Designing a minibinder for an XRE family transcriptional regulator

The starting design was a 67-residue helical minibinder that sat with its second and third helices against the target, a DNA-binding XRE family transcriptional regulator from Actinomycetes. All structures were predicted, and all changes in binding came from a computational model's assessment of them, not from measurement.

Target sequence: MSADSGTDNVVPMRPHARAPEPPLRTAIGQALREVRTAQRRTLSDVAEDAGVSMQYLSEIERGRKEASSEILQAVCGSLRIRLSDLLAQTHRVLTVGSRPMSARPPRGPVLMAA

Starting binder: NKKLKKILYYFAKKYGNPKAMELAEYAVEKFKEPTPDTYDDVEYVLSDYYDEDEVYEIMKAIIEALE

The two are predicted to dock like this:
Amino acid sequence: MSADSGTDNVVPMRPHARAPEPPLRTAIGQALREVRTAQRRTLSDVAEDAGVSMQYLSEIERGRKEASSEILQAVCGSLRIRLSDLLAQTHRVLTVGSRPMSARPPRGPVLMAA
Amino acid sequence: NKKLKKILYYFAKKYGNPKAMELAEYAVEKFKEPTPDTYDDVEYVLSDYYDEDEVYEIMKAIIEALE
């Protein structure tokens, strides 16, 4: 394929022909959000604990900013996970995507367990 | 912006959210110098505190107040 895809417009289907993998920063950001929301933690709480602004953490989670390894370590510390746990979740994002679209994502402190 | 604070305070009381003042301060600061991303930024933060329907109503009210 010419570096991209031969039929990317014809097969936007999720089960077989997937969109190209997101950038690593996006996958890491999504993984962070999934871990954080599964713990029923807010952006404000995690950002404060990690020593970053709420805006900055939100941008990391949405893939708008790349976090340094120091920032990732601080955020993982706030979430009480190891970097290896974050990388495992990132791998899931890259291979399965985030939560299925049919599942309703948690919003703020919710009752759903991780 | 006083209108924006009133809106966020109203919805914080209506939906029983204890983070009302933090959200109001955040949103007011973001809308002082808005960018094309400001609405998405605010909506993303609100999604931590409100469900999908609540966020929709809050954002609708914000948009109407700022037009």

Binder helix 3 faced a surface rich in arginine. Its D41 formed salt bridges with target R62 and R64, and its D48 paired with target R36. Between them, binder Y44 lay against target R33, L43, S58 and R62 and hydrogen-bonded to R33 and E61, while binder V45 touched target M54. From helix 2, K19 paired with target D45, and Y26 rested on target M54 and hydrogen-bonded to Q55.

Trial 1 changed the binder from D to E at position 48, and the modelled interface deteriorated. Besides pairing with target R36, the aspartate had nestled against T42 and L43 and hydrogen-bonded to the L43 backbone. The variant could not be placed reliably. Glutamate keeps the charge but is a carbon longer, so this site probably depends on reach as well as charge.

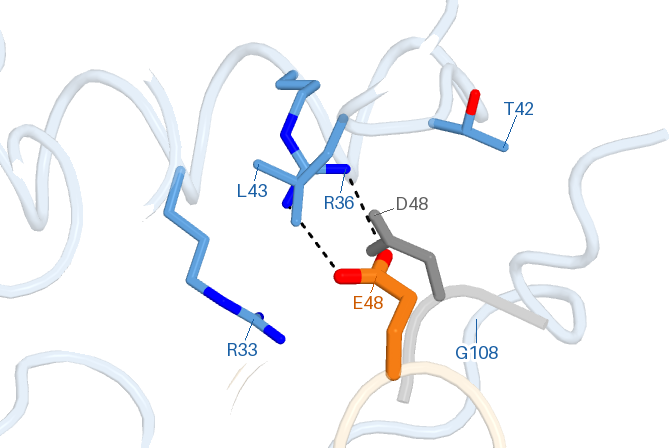
D to E at position 48 near target R33, R36, T42 and L43, with the old side chain gray, the new one orange and target residues blue. Throughout, dashed lines are the polar contacts of just the one model drawn; the discussion ignores those that don't recur across predictions.

Trial 2 combined D to A at position 41, D to R at 48, Y to F at 50 and E to D at 52. It ranked lower than the starting design, and its placement was uncertain. Binder Y50, in a loop, and E52, in helix 4, had made little or no contact. The likelier causes were the lost salt bridges of helix 3 and a positive charge introduced opposite target R36.

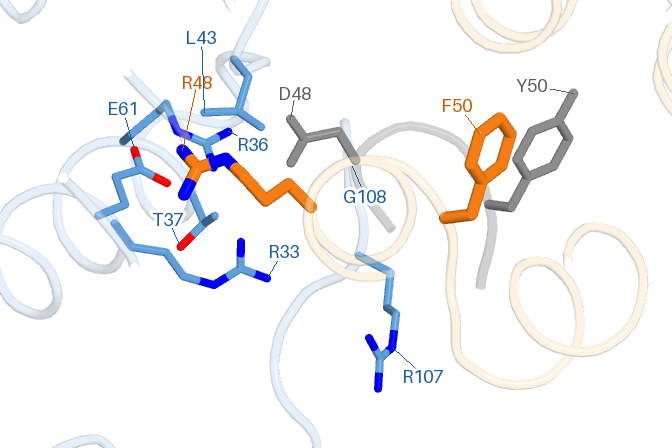
D to R at position 48 and Y to F at 50, overlaid on the earlier pose near target R33, R36, L43 and R107.

With D to W at position 40, trial 3 ranked lower. This helix 3 residue had made a backbone hydrogen bond with target R62. Such a bond need not depend on the side chain, so tryptophan's bulk or the lost negative charge may have been responsible, but there was no dependable pose to inspect.

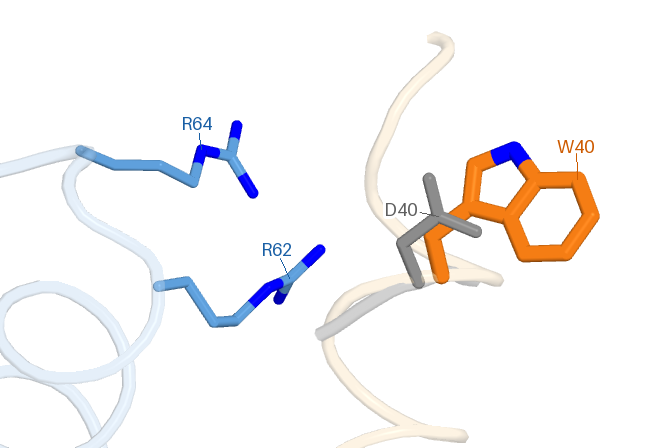
D to W at position 40, beside target R62 and R64.

Trial 4 paired L to V at position 23 with D to E at 37, and the modelled interface improved. Position 23, in helix 2, had no consistent target contact before or after. In helix 3, D37 had leaned on target R64, whereas E37 only grazed it. The binder shifted, but these contacts do not explain the gain. Both changes were kept, and this variant became the current lead.

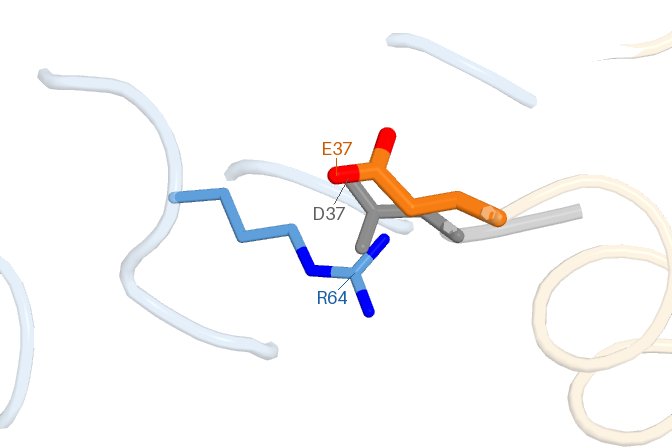
D to E at position 37, beside target R64.

Trial 5, D to S at position 41 with E to A at 64, ranked below the current lead. Binder D41 had been hydrogen-bonding to target Q55 as well as pairing with R62 and R64; serine offered only a hydrogen bond to R62. Binder position 64, in helix 4, stayed out of contact. The loss of charge at 41 probably outweighed new packing between binder Y44 and target E61.

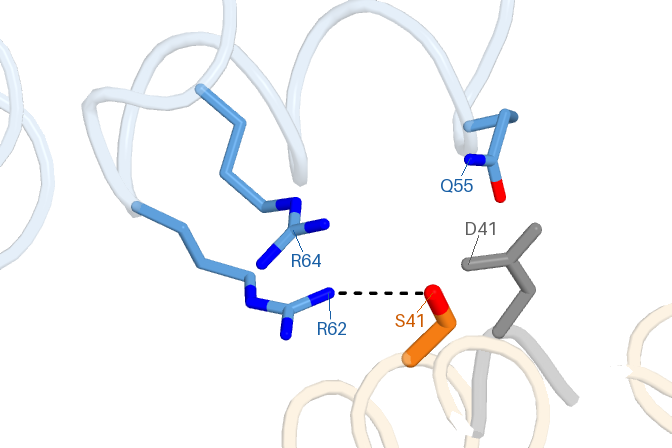
D to S at position 41, with target Q55, R62 and R64.

Trial 6 made Y to F at position 44 and D to L at 48. The modelled interface deteriorated sharply, and the binder had no clear placement. Phenylalanine lacks the hydroxyl that could bond to target E61, and leucine cannot form a salt bridge with target R36. Either loss could have mattered.

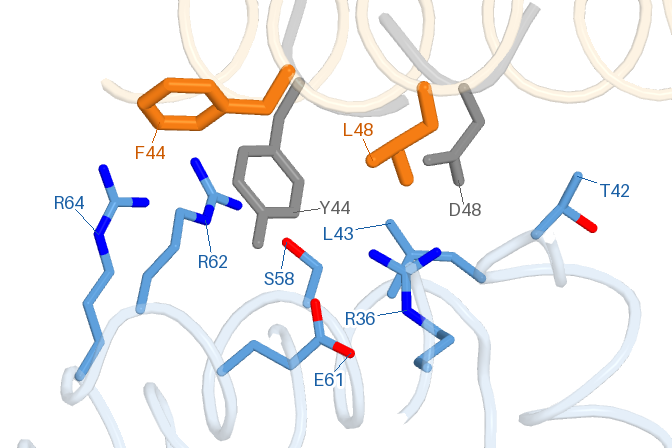
Y to F at position 44 and D to L at 48, overlaid on the earlier pose near target R36, L43, E61 and R62.

In trial 7, K to Q at position 19, A to G at 20, K to I at 30 and V to L at 45 together ranked far lower. No reliable pose emerged. In helix 2, the changes removed the charge facing target D45, replaced the lysine resting on target Q55 and put helix-weakening glycine at a noncontacting site. In helix 3, leucine may have crowded target M54. These effects could not be separated.

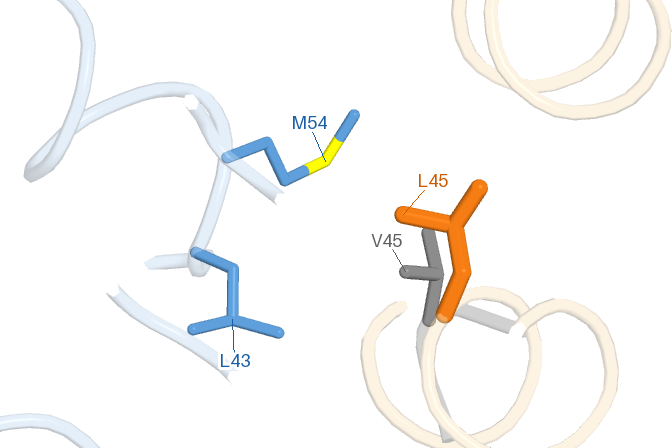
V to L at position 45, overlaid on the earlier pose beside target L43 and M54.

Trial 8 introduced K to T at position 19 and D to Y at 41, and ranked lower. The tyrosine lay against target M54, Q55 and S58, but the salt bridges from both changed positions disappeared. As the binder moved, its D40 paired with target R64 and its Y26 lost the hydrogen bond to target Q55. The new contacts apparently did not make up for the old.

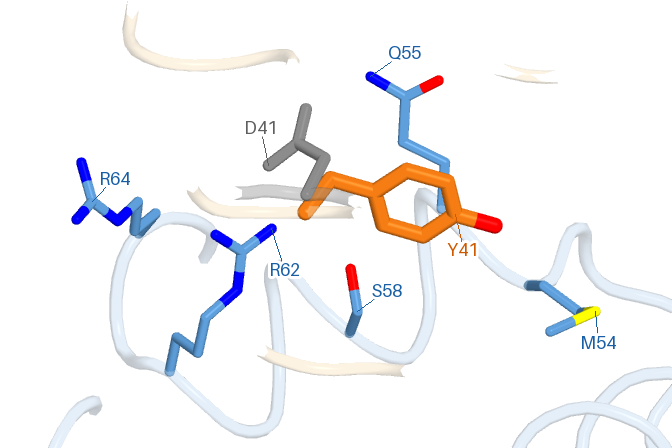
D to Y at position 41, among target M54, Q55, S58, R62 and R64.

Trial 9 changed E to N at position 22, E to Q at 37, D to S at 41 and D to N at 48. The result ranked far lower and could not be positioned with confidence. Binder E22 and E37 had only brushed target S44 and R64, respectively, so neutralizing the salt-bridging aspartates seemed the more likely cause.

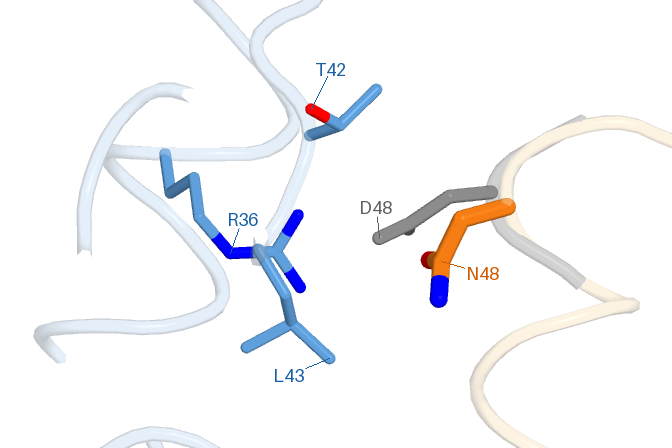
D to N at position 48, overlaid on the earlier pose with target R36, T42 and L43.

After K to R at position 30 and D to T at 48 in trial 10, the modelled interface deteriorated greatly. The pose was unresolved. Arginine preserved the charge of the lysine beside target Q55, while threonine removed the charge facing target R36, which made position 48 the stronger suspect.

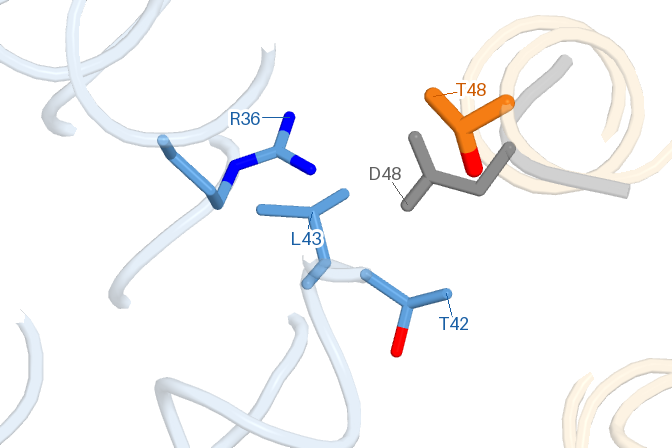
D to T at position 48, overlaid on the earlier pose with target R36, T42 and L43.

Trial 11 changed E to N at position 29 and ranked higher. Neither side chain at this helix 2 site made lasting contact with the target, so direct contacts gave no explanation. N29 joined V23 and E37 in the current lead.

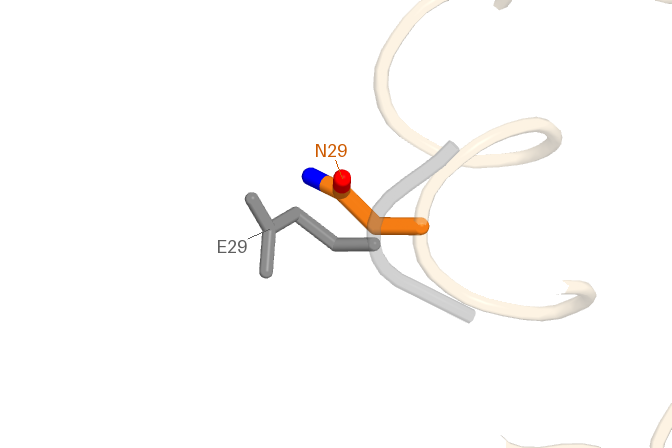
E to N at position 29, with no target residue near enough to draw.

Trial 12 brought together D to L at position 41, Y to F at 44, D to Y at 48 and Y to W at 49. It ranked far below the current lead, with no trustworthy placement. Helix 3 gave up the groups that had engaged target R36, Q55, E61, R62 and R64, and gained a larger ring where it had touched T42. A more hydrophobic face probably suited this charged surface poorly.

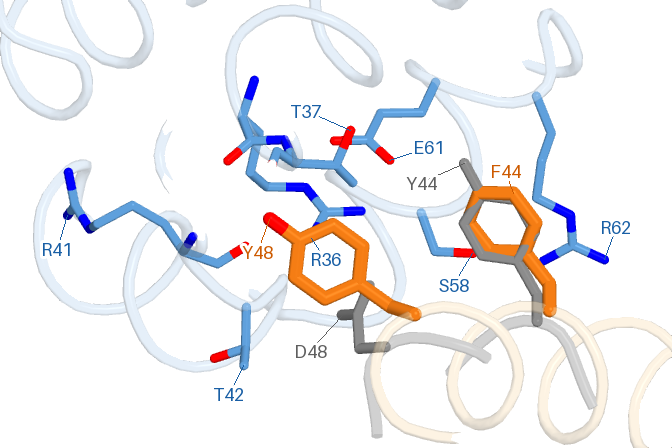
Y to F at position 44 and D to Y at 48, overlaid on the earlier pose near target R36, T42, E61 and R62.

For trial 13, the changes were E to Y at position 22 and K to S at 30, and the modelled interface deteriorated markedly. Binder E22 had sat near the like charge of target D45, and binder K30 had by now formed a hydrogen bond to target Q55. Neither replacement held a contact. Any relief from repulsion may have been outweighed by losing that bond.

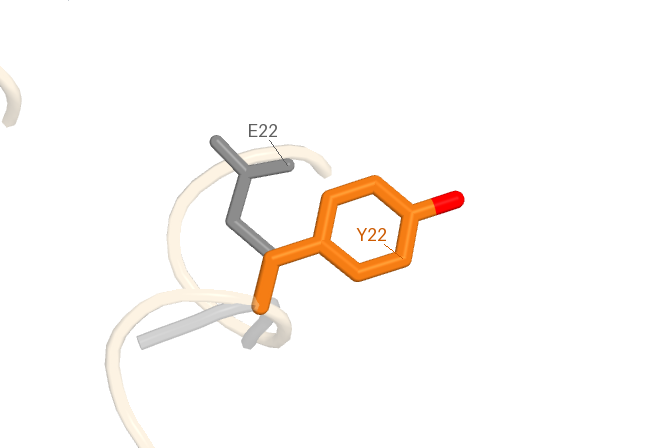
E to Y at position 22, with the old binder overlaid on the new pose and no target residue near enough to draw.

Trial 14 carried K to E at position 6, Y to F at 26, K to T at 30 and K to Q at 60, and ranked much lower. Binder positions 6 and 60, in helices 1 and 4, made no regular target contact. F26 still lay on target M54, but neither it nor T30 hydrogen-bonded to target Q55 as their predecessors had. This suggested that holding Q55 mattered.

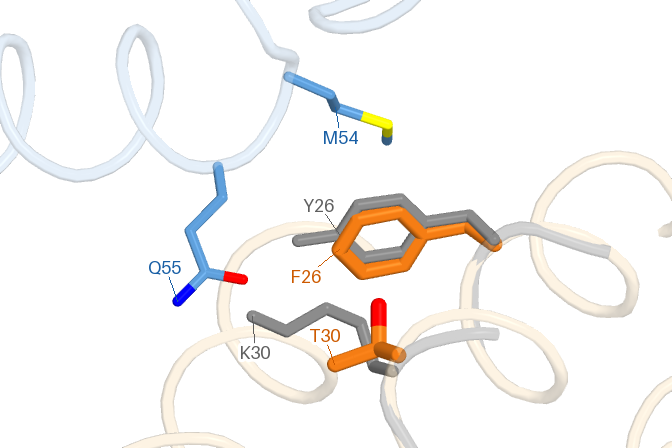
Y to F at position 26 and K to T at 30 near target M54 and Q55, with the old binder overlaid on the new pose.

K to N at position 19 and Y to I at 26 made up trial 15, which ranked far lower. Asparagine lost the salt bridge to target D45, and isoleucine kept contact with target M54 but not Q55. The binder also shifted, taking its V45 off M54. Hydrophobic contact at 26 seemed insufficient once these polar links were gone.

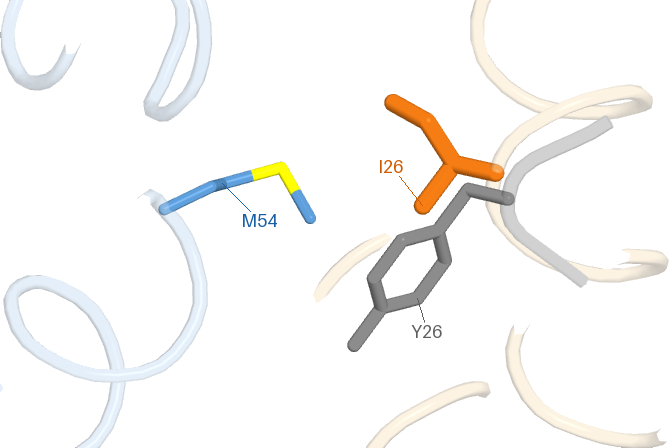
Y to I at position 26 beside target M54, with the old binder overlaid on the new pose.

Trial 16 combined A to V at position 27, F to L at 31, P to E at 36 and S to E at 47. The modelled interface improved. Where serine had made no steady contact, E47 in helix 3 formed a salt bridge with target R33. Binder positions 27 and 31 in helix 2 and 36 in helix 3 remained off the interface, and binder D41 lost its hydrogen bond to target Q55. The new charge pair was a plausible reason for the gain, though it was never tested alone. All four changes entered the current lead.

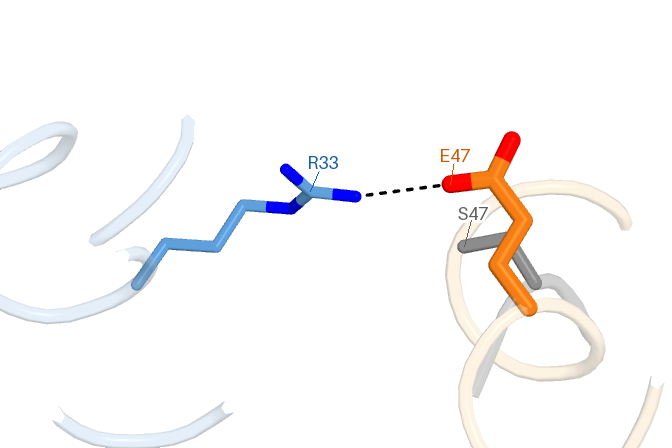
S to E at position 47, beside target R33.

Trial 17 changed Y to W at position 49, and the modelled interface deteriorated severely. Both rings at this helix 3 site rested on target T42, but the pose moved. Binder K19 lost its pairing with target D45, V23 lost the contact it had acquired with target M54, and E37 approached the like charge of target E59. In return, binder K30 bonded to target Q55, D40 paired with target R64, and E22 moved away from target D45. The larger ring may have pushed the binder into a poorer overall fit.

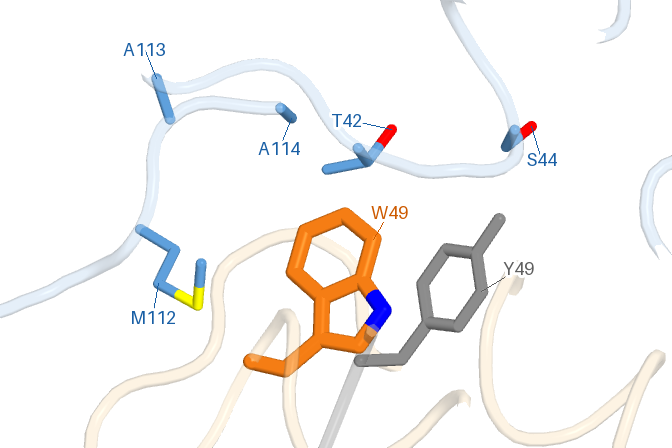
Y to W at position 49, with target T42, S44 and M112 to A114.

Trial 18, E to I at position 22 with D to E at 40, ranked lower. Isoleucine removed the like-charge encounter with target D45 and skimmed S44. E40 formed a salt bridge with target R64, where the aspartate had only grazed R62. Both looked favorable locally, but the binder shifted and its V23 left target M54, which may have cost more.

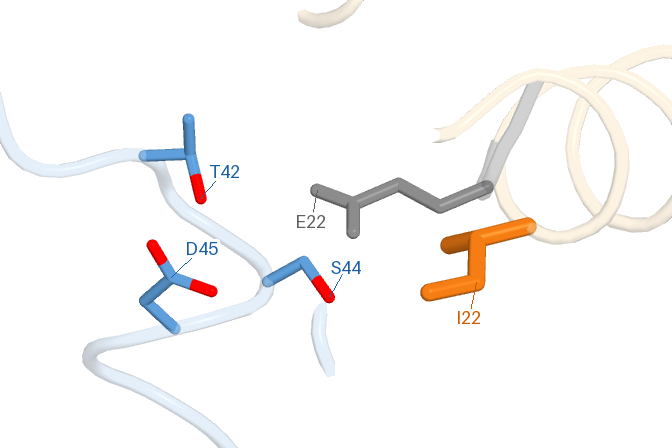
E to I at position 22, near target T42, S44 and D45.

Trial 19 made V to L at position 23, D to Y at 41, Y to L at 44 and D to H at 48. It ranked far lower and gave no credible pose. Binder V23 had touched target M54, while the other replaced residues had supplied polar links to target R33, R36, E61, R62 and R64. Removing those together probably undid the center of the interface.

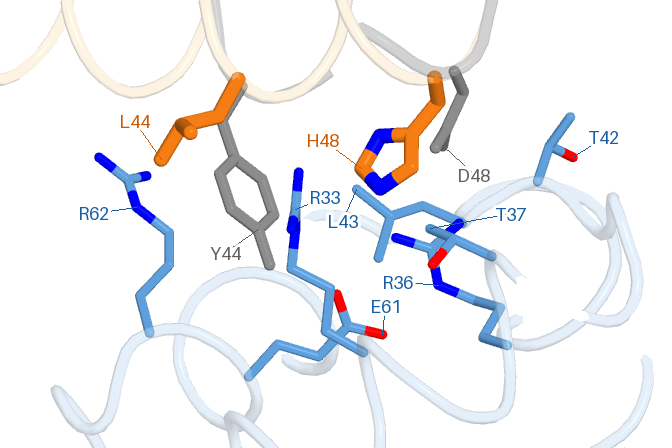
Y to L at position 44 and D to H at 48, overlaid on the earlier pose near target R33, R36, L43, E61 and R62.

The best design overall came from trial 16. It carried L to V at position 23, A to V at 27, E to N at 29, F to L at 31, P to E at 36, D to E at 37 and S to E at 47. It ranked far higher than the start, and its interface was predicted with confidence.

Final binder: NKKLKKILYYFAKKYGNPKAMEVAEYVVNKLKEPTEETYDDVEYVLEDYYDEDEVYEIMKAIIEALE

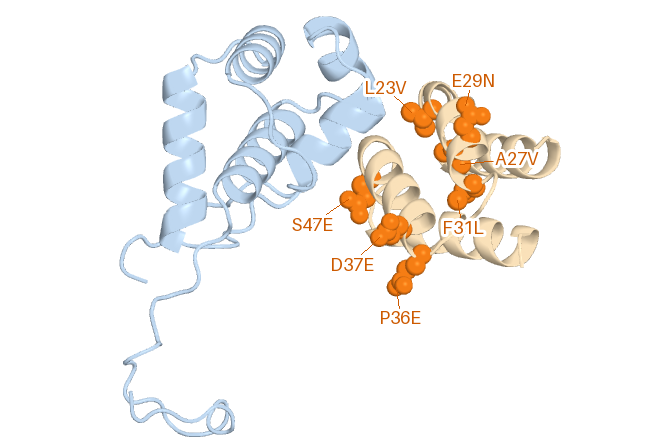
The whole final complex, with the target pale blue, the binder pale orange and side chains that differ from the start as orange spheres.

Against this target, the predictions favor an acidic helix 3 facing the arginines: D41 for target R62 and R64, D48 for target R36 and the L43 backbone, and probably E47 for target R33. Position 48 appears to need aspartate's short reach, since even glutamate ranked lower. Binder Y44 supplies both a ring for packing and a hydroxyl for hydrogen bonds, although it was only ever replaced alongside D48. At position 49, tyrosine is strongly favored over tryptophan.

On helix 2, the predictions favor a positive K19 opposite target D45, and Y26 and K30 as polar partners near target Q55, though this evidence comes from combined changes. Compact valines at binder positions 23 and 45 join Y26 around target M54. The changes to avoid in the modelled interface are neutralizing or reversing the central acids, trading polar contacts for hydrophobic bulk, and gaining a local contact at the expense of the packing around target M54.